User: The target is a YozE family protein from Geobacillus.

Target sequence: MARSFYRYLLRFRHGCEEDPIVRFANGAYDDHSFPKGSADYEELSGYLEVHSDYLESMVLFDELWEQFLHEA

Starting antibody Fv, heavy (HC) and light (LC) chains, each numbered sequentially: VH: EVQLQQSGAELVKPGSSVKISCKTSGDTFTIYAINWVKQSHGKSLEWIGNIFTDFDITRYNQKFKGKATLTVDKSSSTAYIQLNSLTSEDSAVYYCARDDGVDDDGVPQDMAYWGQGTTLTVSS VL: DIVMTQSPASLSASVGDTVTITCRASEFIKNELTWYQQKQGGSPQLLVYAASNLADAVPSRFSGSGSGTQFSLKINRLQPEDFGTYYCQHDYKSTTAFGGGTKLEIK

In silico complex, binder last:
């Protein structure tokens, strides 16, 4: 199965909630509308610009995105 | 397939420290959580904490704060637990375990891969 | 902290029996309940995740059920290789804990 950013992000769910990466992962998991199959930066960034109540900043998303690509 | 190989048994004196290793092999992903679990003889499993291989994310069971320190060496795919100020109550088998992220349906899997265990004996 | 209570603590059964082991959480944990099997001399092995999903290569005679605070593991047509200790575990939000275990012994 092709990897997605969602599947990468969910690896962080079981960390300390004081960490914004962990809050992002758990927020995305609880967000029924999250584009779970996406590996498209423009789709994800556009979604998160509008639906970012659990994302501390777009900088955080960009940092995780870069690591996701490095893993691929 | 993913395999976790732990360092060998340890026999140590009270008051000393020990460091147990857990090396992951068998896939290409470099970001995952390593969990550490204690099993005293004749007793249940106790979760000690976990550490992610990047982003300095750690989580500890409050009971083990000050007793255990979790670290990782990303370049060698090896996680470590250091146990300090050892007493006979620290004698146990220590396991590392790794998640497998999410399955093909997007459902998270916890502690899918386990090391063989490391027996620690603290005796005078 | 969320306390996991397993019952029974031990259980004797014969090959071919159907057995049920239960796990109760002291607080709501949704479906974030995992079952492990530990055979004597071995490491724990993942059996069921997310309350009801069988891990790879686990025989279909195992089934998990429940949500919220009450969970069960059922083993149909018990086989000799099924004897050992079974543990439940939650990893709900920022905490995790194991149950006390259920030792399944041959009668």
């Amino acid at each position: 199965m092709a990897r997605s950013f969602y599947r990468y992000l969910l690896r962080f769910r079981h960390g300390c909630e004081e960490d914004p990466i962990v809050r992002f992962a758990n927020g995305a998991y609880d967000d029924h509308s999250f584009p779970k199959g996406s590996a498209d930066y423009e789709e994800l960034s556009g979604y998160l610009e509008v639906h970012s109540d659990y994302l501390e900043s777009m900088v955080l998303f960009d940092e995780l995105w870069e690591q996701f690509l490095h893993e691929a | 397939e993913v395999q976790l190989q732990q360092s060998g048994a340890e026999l140590v004196k009270p008051g000393s420290s020990v460091k147990i290793s857990c090396k992951t092999s068998g896939d290409t992903f470099t970001i995952y959580a390593i969990n550490w679990v204690k099993q005293s003889h004749g007793k249940s499993l106790e979760w000690i904490g976990n550490i992610f291989t990047d982003f300095d994310i750690t989580r500890y069971n409050q009971k083990f704060k000050g007793k255990a320190t979790l670290t990782v060496d990303k370049s060698s795919s090896t996680a470590y637990i250091q146990l300090n100020s050892l007493t006979s109550e620290d004698s146990a088998v220590y396991y590392c375990a790794r998640d497998d992220g999410v399955d093909d349906d997007g459902v998270p899997q916890d502690m899918a891969y386990w090391g063989q265990g490391t027996t620690l004996t603290v005796s005078s | 902290d969320i306390v996991m209570t397993q019952s029974p603590a031990s259980l004797s059964a014969s090959v071919g029996d159907t057995v049920t082991i239960t796990c109760r959480a002291s607080e709501f944990i949704k479906n974030e309940l995992t079952w492990y099997q530990q055979k004597q001399g071995g490491s724990p092995q993942l059996l069921v995740y997310a309350a009801s999903n069988l891990a790879d290569a686990v025989p279909s005679r195992f089934s998990g059920s429940g949500s919220g605070t009450q969970f069960s593991l059922k083993i149909n047509r018990l086989q000799p290789e099924d004897f050992g200790t079974y543990y439940c575990q939650h990893d709900y939000k920022s905490t995790t804990a194991f149950g006390g275990g259920t030792k399944l012994e041959i009668k």

All structures and binding effects discussed here are predictions, and none has been measured.

Does changing HC Phe52 to Ile and HC Asp99 to Gln weaken or strengthen binding?

Expert: It strengthens predicted binding. HC Phe52 lies against target Arg11, Phe12, His14 and Gly15, whereas the smaller Ile touches only Phe12. HC Asp99 gives up a salt bridge to target Arg11, and the neutral Gln instead rests against His14 and hydrogen-bonds to it. That may suit the site better, though either substitution could be responsible. Both carry forward.

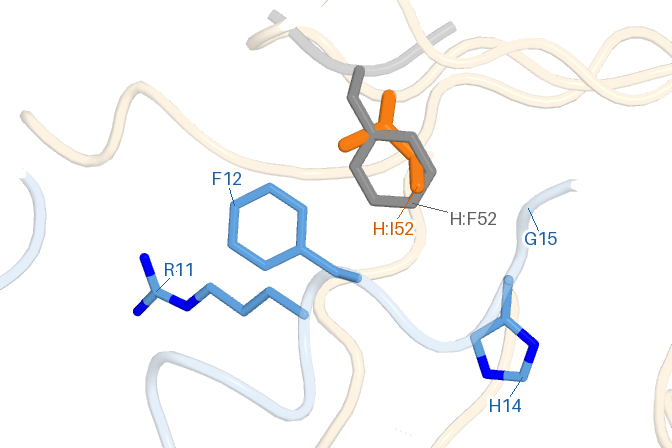
HC Phe52 to Ile near target Arg11, Phe12, His14 and Gly15, with the old side chain gray, the new one orange and target residues blue. Only one of the repeated predictions is pictured each time, with dashes for its possible hydrogen bonds; the text follows the consensus of the predictions, so the two can differ.

User: Does changing HC Asp104 to Tyr and LC Glu32 to Tyr strengthen binding?

Expert: No, modelled binding gets weaker than in the best design so far. HC position 104 loses its backbone hydrogen bond to target Arg7. LC Tyr32 meets target Tyr29 and hydrogen-bonds to Asp30, but forfeits the salt bridge from Glu to Arg13. Removing two acids near target arginines plausibly costs more than the new contacts return.

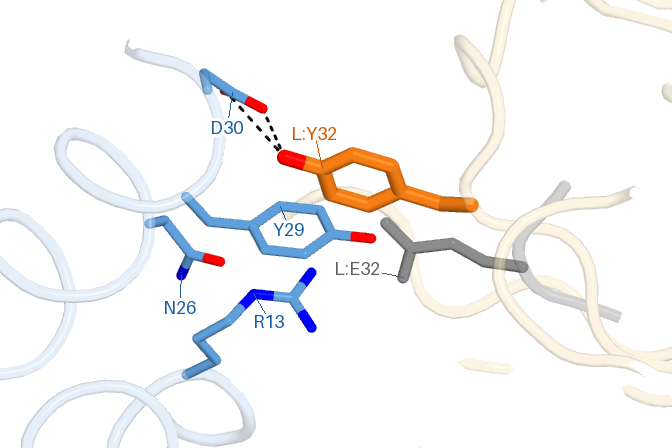
LC Glu32 to Tyr, with target Arg13, Asn26, Tyr29 and Asp30.

User: Consider HC Ile31 to Arg with HC Pro108 to Glu. Does this raise, lower or preserve binding?

Expert: It lowers predicted binding. HC Ile31 nestles against target Tyr8, Arg11 and Phe12, while Arg finds no lasting contact, perhaps repelled by Arg11. HC Glu108 trades proline's contact with target Tyr29 for contact with Leu10, a salt bridge to Arg13 and a hydrogen bond to His14. Those gains apparently fail to cover the losses.

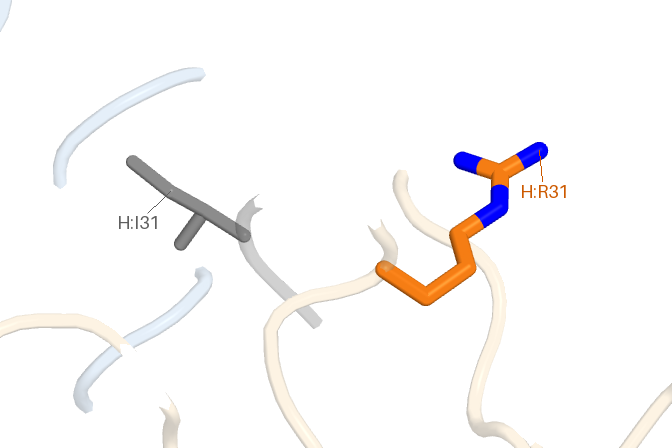
HC Ile31 to Arg, with the old binder laid onto the new pose and no target residue close enough to draw.

User: Would HC Arg59 to Leu plus HC Asp100 to Glu weaken or strengthen binding?

Expert: It weakens predicted binding greatly, leaving no reliable bound arrangement. HC Arg59 lies along target His14 and Gly15, and HC Asp100 only grazes Arg11. The shorter, nonpolar Leu may be a poor partner for that target loop, but the two substitutions can't be judged separately.

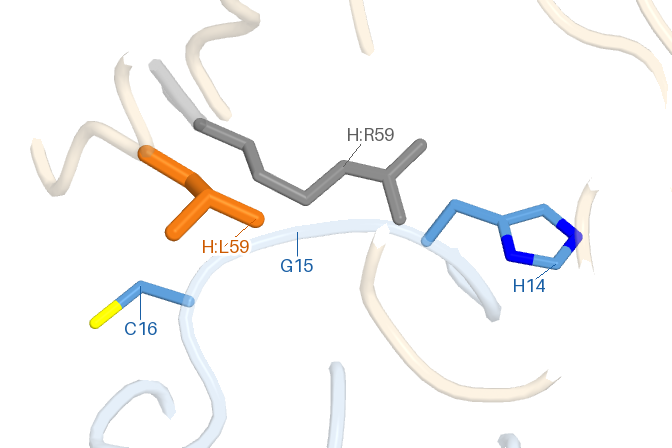
HC Arg59 to Leu, with target His14, Gly15 and Cys16.

User: Does HC Asn50 to Tyr together with HC Arg59 to Leu strengthen binding?

Expert: No, computed binding is far weaker, and the complex becomes uncertain. HC Asn50 hydrogen-bonds to the backbone of target His14, and HC Arg59 covers His14 and Gly15. Replacing both probably disrupts the binder's hold on this loop.

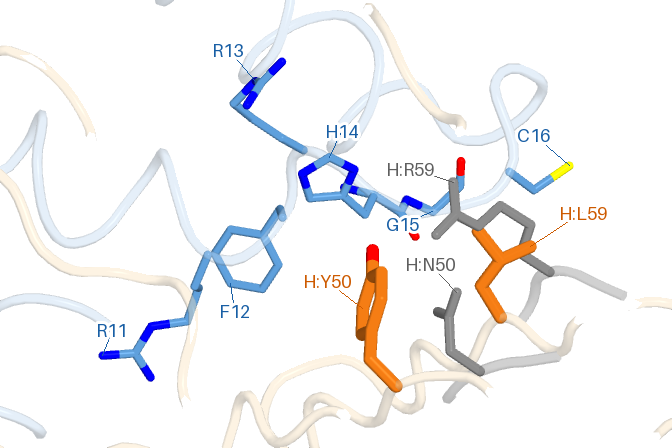
HC Asn50 to Tyr and HC Arg59 to Leu, with target Arg11 through Cys16.

User: Take HC Val102 to Tyr. Does it raise, lower or preserve binding?

Expert: It lowers expected binding. HC Val102 touches both target Arg7 and Leu10, whereas Tyr keeps only Arg7. A compact, branched side chain seems to fit between these helical residues better than a long aromatic one.

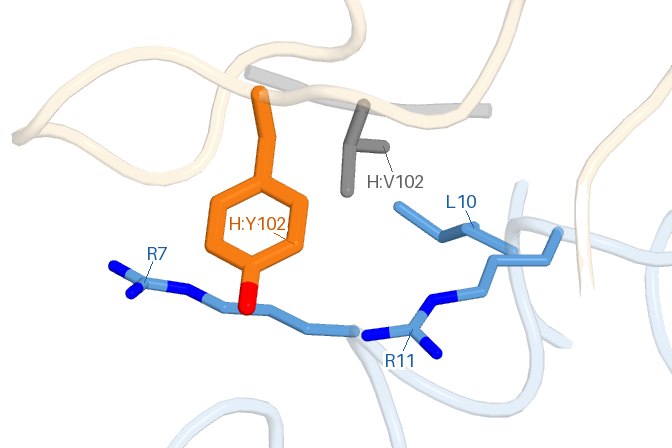
HC Val102 to Tyr, with target Arg7, Leu10 and Arg11.

User: Does changing HC Ile52 to Gln and HC Phe55 to Asn weaken or strengthen binding?

Expert: It weakens modelled binding sharply, with no dependable placement on the target. HC Ile52 sits against target Phe12, and HC Phe55 against Phe12, Ile21 and Leu64. Two polar amides are likely poor cover for this hydrophobic patch.

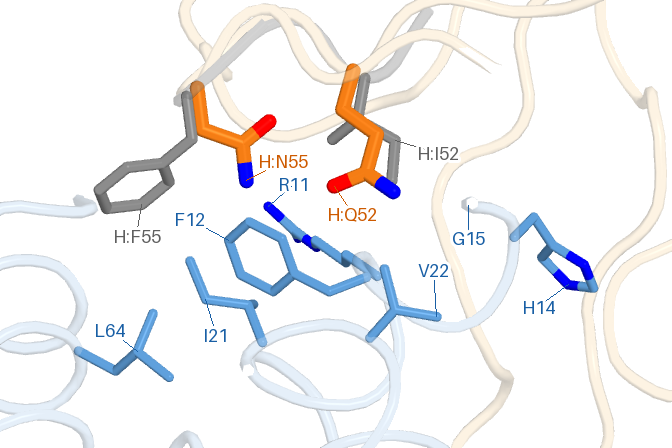
HC Phe55 to Asn and HC Ile52 to Gln, laid onto the earlier design's pose, with target residues including Phe12, Ile21 and Leu64.

User: Does LC Glu32 to Arg strengthen binding?

Expert: No, predicted binding gets much weaker, and no convincing complex emerges. LC Glu32 forms a salt bridge with target Arg13, so the reversal would turn attraction into repulsion. Together with the Tyr candidate, this suggests that the position needs an acid.

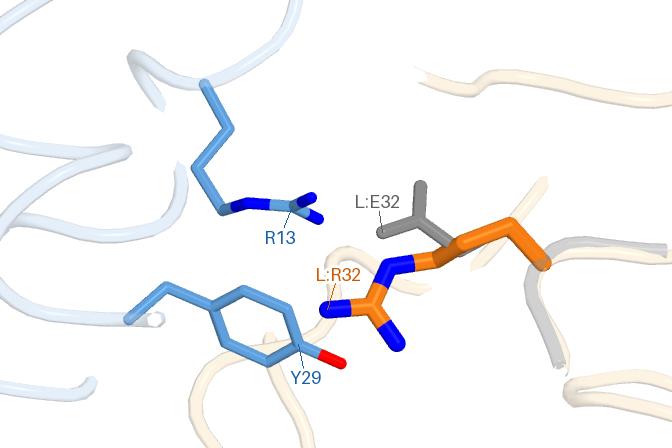
LC Glu32 to Arg, laid onto the earlier design's pose, with target Arg13 and Tyr29.

User: Consider HC Asp100 to Asn with HC Gly101 to Pro. Does this raise, lower or preserve binding?

Expert: It lowers computed binding. HC Asp100 and Gly101 only brush target Arg11 and Leu10, respectively. Afterward Asn has no stable contact, Pro leans on Arg11, and LC Lys30 gains a salt bridge to target Asp30. These contacts don't explain the decline, though lost charge or a stiffer HC loop might.

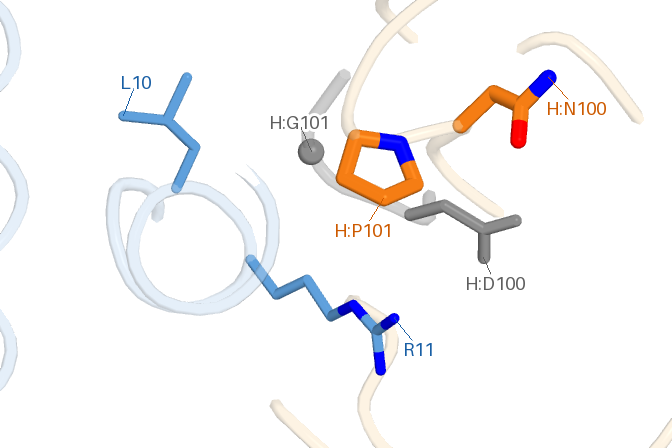
HC Gly101 to Pro and HC Asp100 to Asn, with target Leu10 and Arg11.

User: Does HC Pro108 to Val weaken or strengthen binding?

Expert: It weakens predicted binding. HC Pro108 rests on target Tyr29, while Val makes no consistent contact. HC Asp54 and Ile57 pick up target Phe12, without rescuing the candidate. Proline's ring often sits well on aromatic rings, and it may also hold this loop in shape.

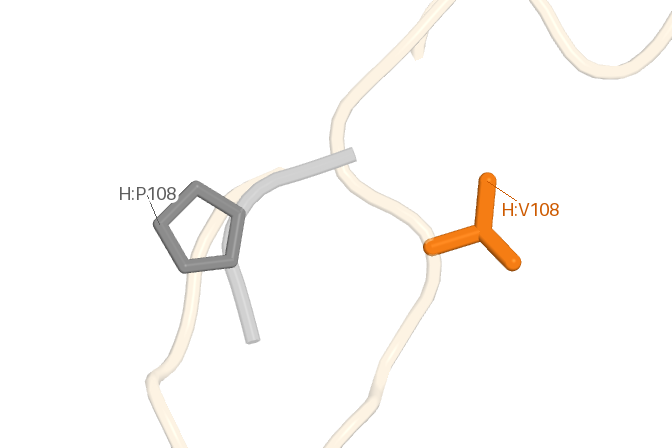
HC Pro108 to Val, with the old binder laid onto the new pose and no target residue close enough to draw.

User: Does HC Arg59 to Tyr strengthen binding?

Expert: No, modelled binding gets weaker. HC position 59 moves from target His14 and Gly15 to Gly15 and Cys16, and the binder shifts. It gains contacts with target Glu17 and Glu71, but HC Ile31 leaves Arg11 and HC Ile57 leaves Val22. Arginine's long, flexible side chain may follow this loop better than Tyr or Leu can.

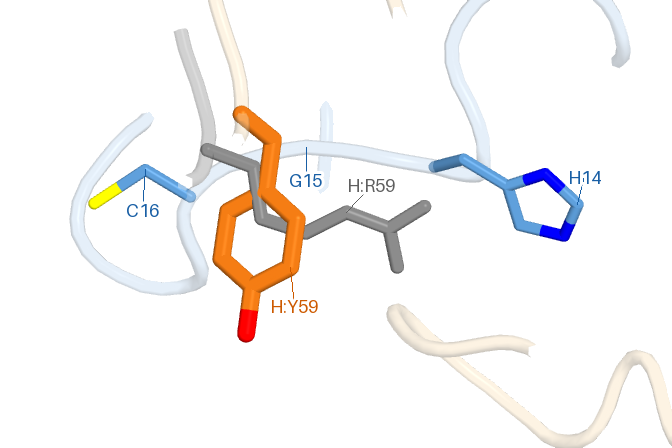
HC Arg59 to Tyr, with target His14, Gly15 and Cys16.

User: Take HC Ile31 to Trp with LC Asn31 to Met. Does this raise, lower or preserve binding?

Expert: It lowers expected binding. HC Trp31 keeps target Tyr8 and Arg11, adds Phe68 and Glu71, and forms hydrogen bonds with Arg11 and Glu71, but loses Phe12. LC position 31 goes from grazing target Tyr29 to no steady contact. Losing Phe12 could matter, as could the drawing of HC Asp54 close to the like-charged target Glu71.

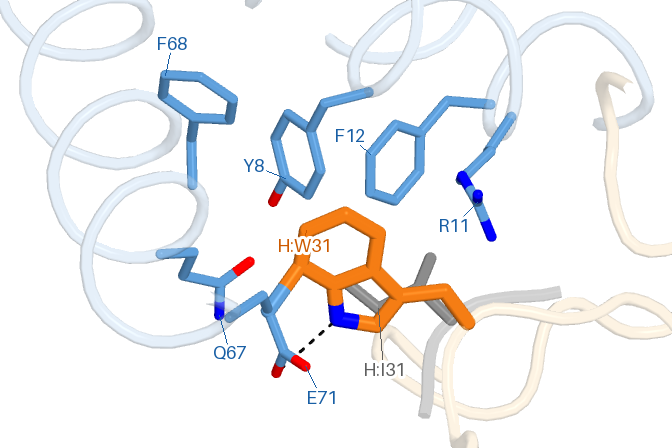
HC Ile31 to Trp, with target Tyr8, Arg11, Phe12, Gln67, Phe68 and Glu71.

User: Does HC Phe29 to Leu weaken or strengthen binding?

Expert: It strengthens predicted binding, and this candidate becomes the best design so far. Both side chains lie against target Arg11, so the contacts don't account for the gain. The smaller Leu may simply let its loop settle more comfortably.

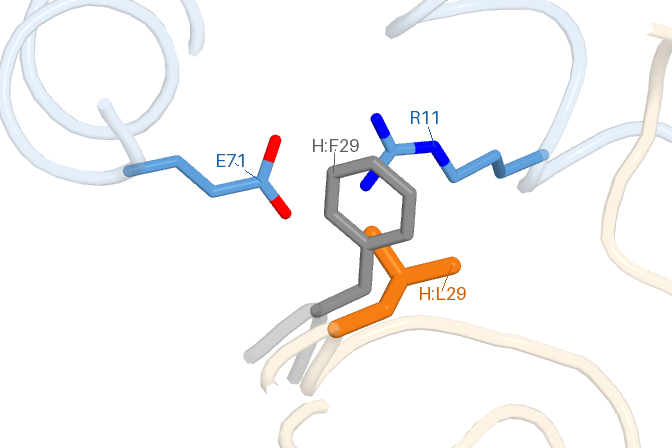
HC Phe29 to Leu, with target Arg11 and Glu71.

User: Does HC Asn50 to Tyr on its own strengthen binding?

Expert: No, computed binding is far weaker, with no trustworthy bound structure. The bulky ring probably crowds the spot where HC Asn50 hydrogen-bonds to the backbone of target His14. This substitution alone could explain the earlier result when it was paired with HC Arg59 to Leu.

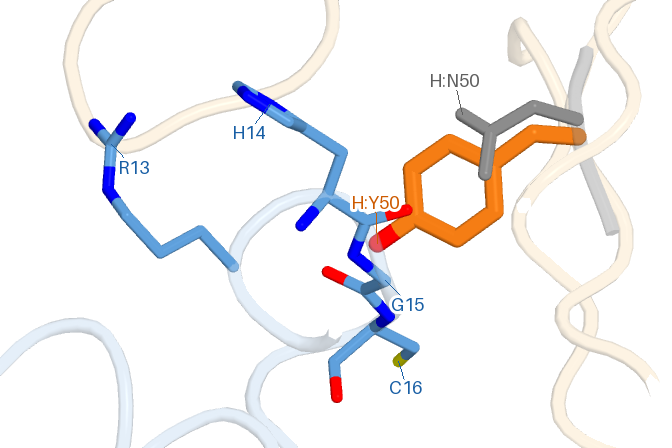
HC Asn50 to Tyr, laid onto the earlier design's pose, with target Arg13, His14, Gly15 and Cys16.

User: Consider HC Gln99 to Ser with HC Asp104 to Glu. Does this raise, lower or preserve binding?

Expert: It lowers predicted binding steeply, and the binder can't be placed with confidence. In the best design so far, HC Gln99 lies against target His14, while HC Asp104 has only slight contact with Arg7. Ser may be too short to reach His14, although the longer Glu could also contribute.

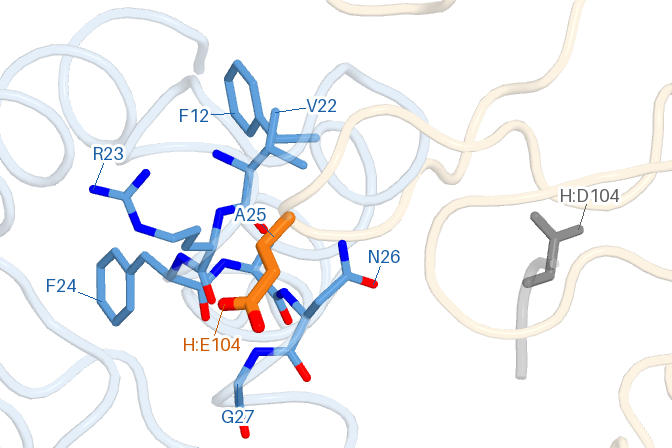
HC Asp104 to Glu, laid onto the earlier design's pose, with target Phe12 and Val22 through Gly27.

User: Does changing HC Ile31 to Thr and HC Asp54 to Thr weaken or strengthen binding?

Expert: It strengthens modelled binding, and both substitutions are kept. HC Thr31, branched like Ile, retains target Tyr8, Arg11 and Phe12 while adding a hydrogen bond to Glu71. HC Asp54 has no steady partner, but Thr meets target Phe12 and Gln67. HC Ile57 also gains Phe12 and HC Lys74 forms a salt bridge with Glu71, though HC Phe55 loses Leu64. Adding a hydroxyl and removing a negative charge near Glu71 may both help.

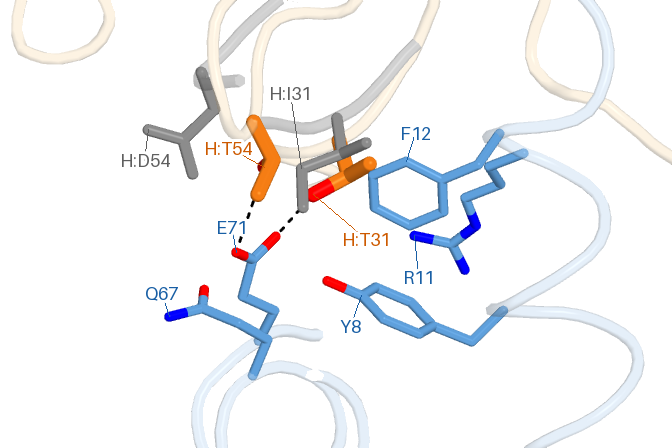
HC Ile31 to Thr and HC Asp54 to Thr, with target Tyr8, Arg11, Phe12, Gln67 and Glu71.

User: Which design is best overall?

Expert: That last candidate, which is predicted to bind far better than the start. It carries HC Phe29 to Leu, Ile31 to Thr, Phe52 to Ile, Asp54 to Thr and Asp99 to Gln.

Final sequence: VH: EVQLQQSGAELVKPGSSVKISCKTSGDTLTTYAINWVKQSHGKSLEWIGNIITTFDITRYNQKFKGKATLTVDKSSSTAYIQLNSLTSEDSAVYYCARQDGVDDDGVPQDMAYWGQGTTLTVSS VL: DIVMTQSPASLSASVGDTVTITCRASEFIKNELTWYQQKQGGSPQLLVYAASNLADAVPSRFSGSGSGTQFSLKINRLQPEDFGTYYCQHDYKSTTAFGGGTKLEIK

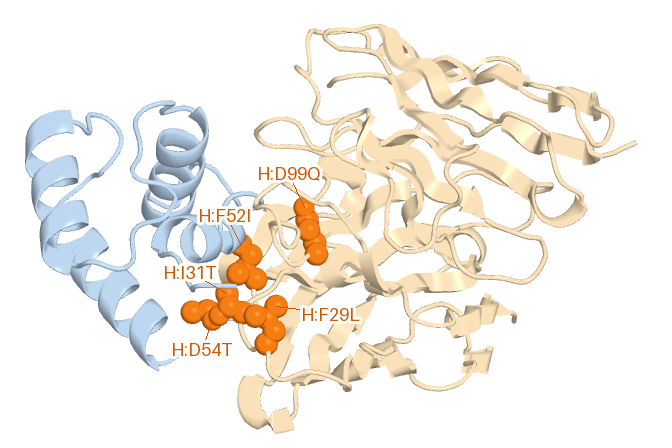
The whole final complex, with the target pale blue, the binder pale orange and side chains that differ from the start as orange spheres.

User: What does this target want from a binder?

Expert: The predictions favor close-fitting, largely nonpolar cover around target Phe12 and Ile21, supplied by HC Ile52, Thr54, Phe55 and Ile57. Beside target Arg11, they favor Leu at HC 29 and a compact, branched residue at HC 31, where Thr also reaches Glu71 alongside HC Thr30 and Lys74.

The loop at target His14 appears to need precisely placed polar partners: HC Asn50, Arg59 and Gln99, with LC Asp91. Target Arg13 calls for an acid at LC 32. HC Val102 suits target Arg7 and Leu10, HC Asp104 adds a backbone hydrogen bond to Arg7, and HC Pro108 suits Tyr29.

The predictions argue against Tyr at HC 50, 59 or 102, a positive charge at LC 32, and replacing HC Pro108. Less certainly, since these come from paired substitutions, they disfavor amides at HC 52 and 55 and large side chains at HC 31.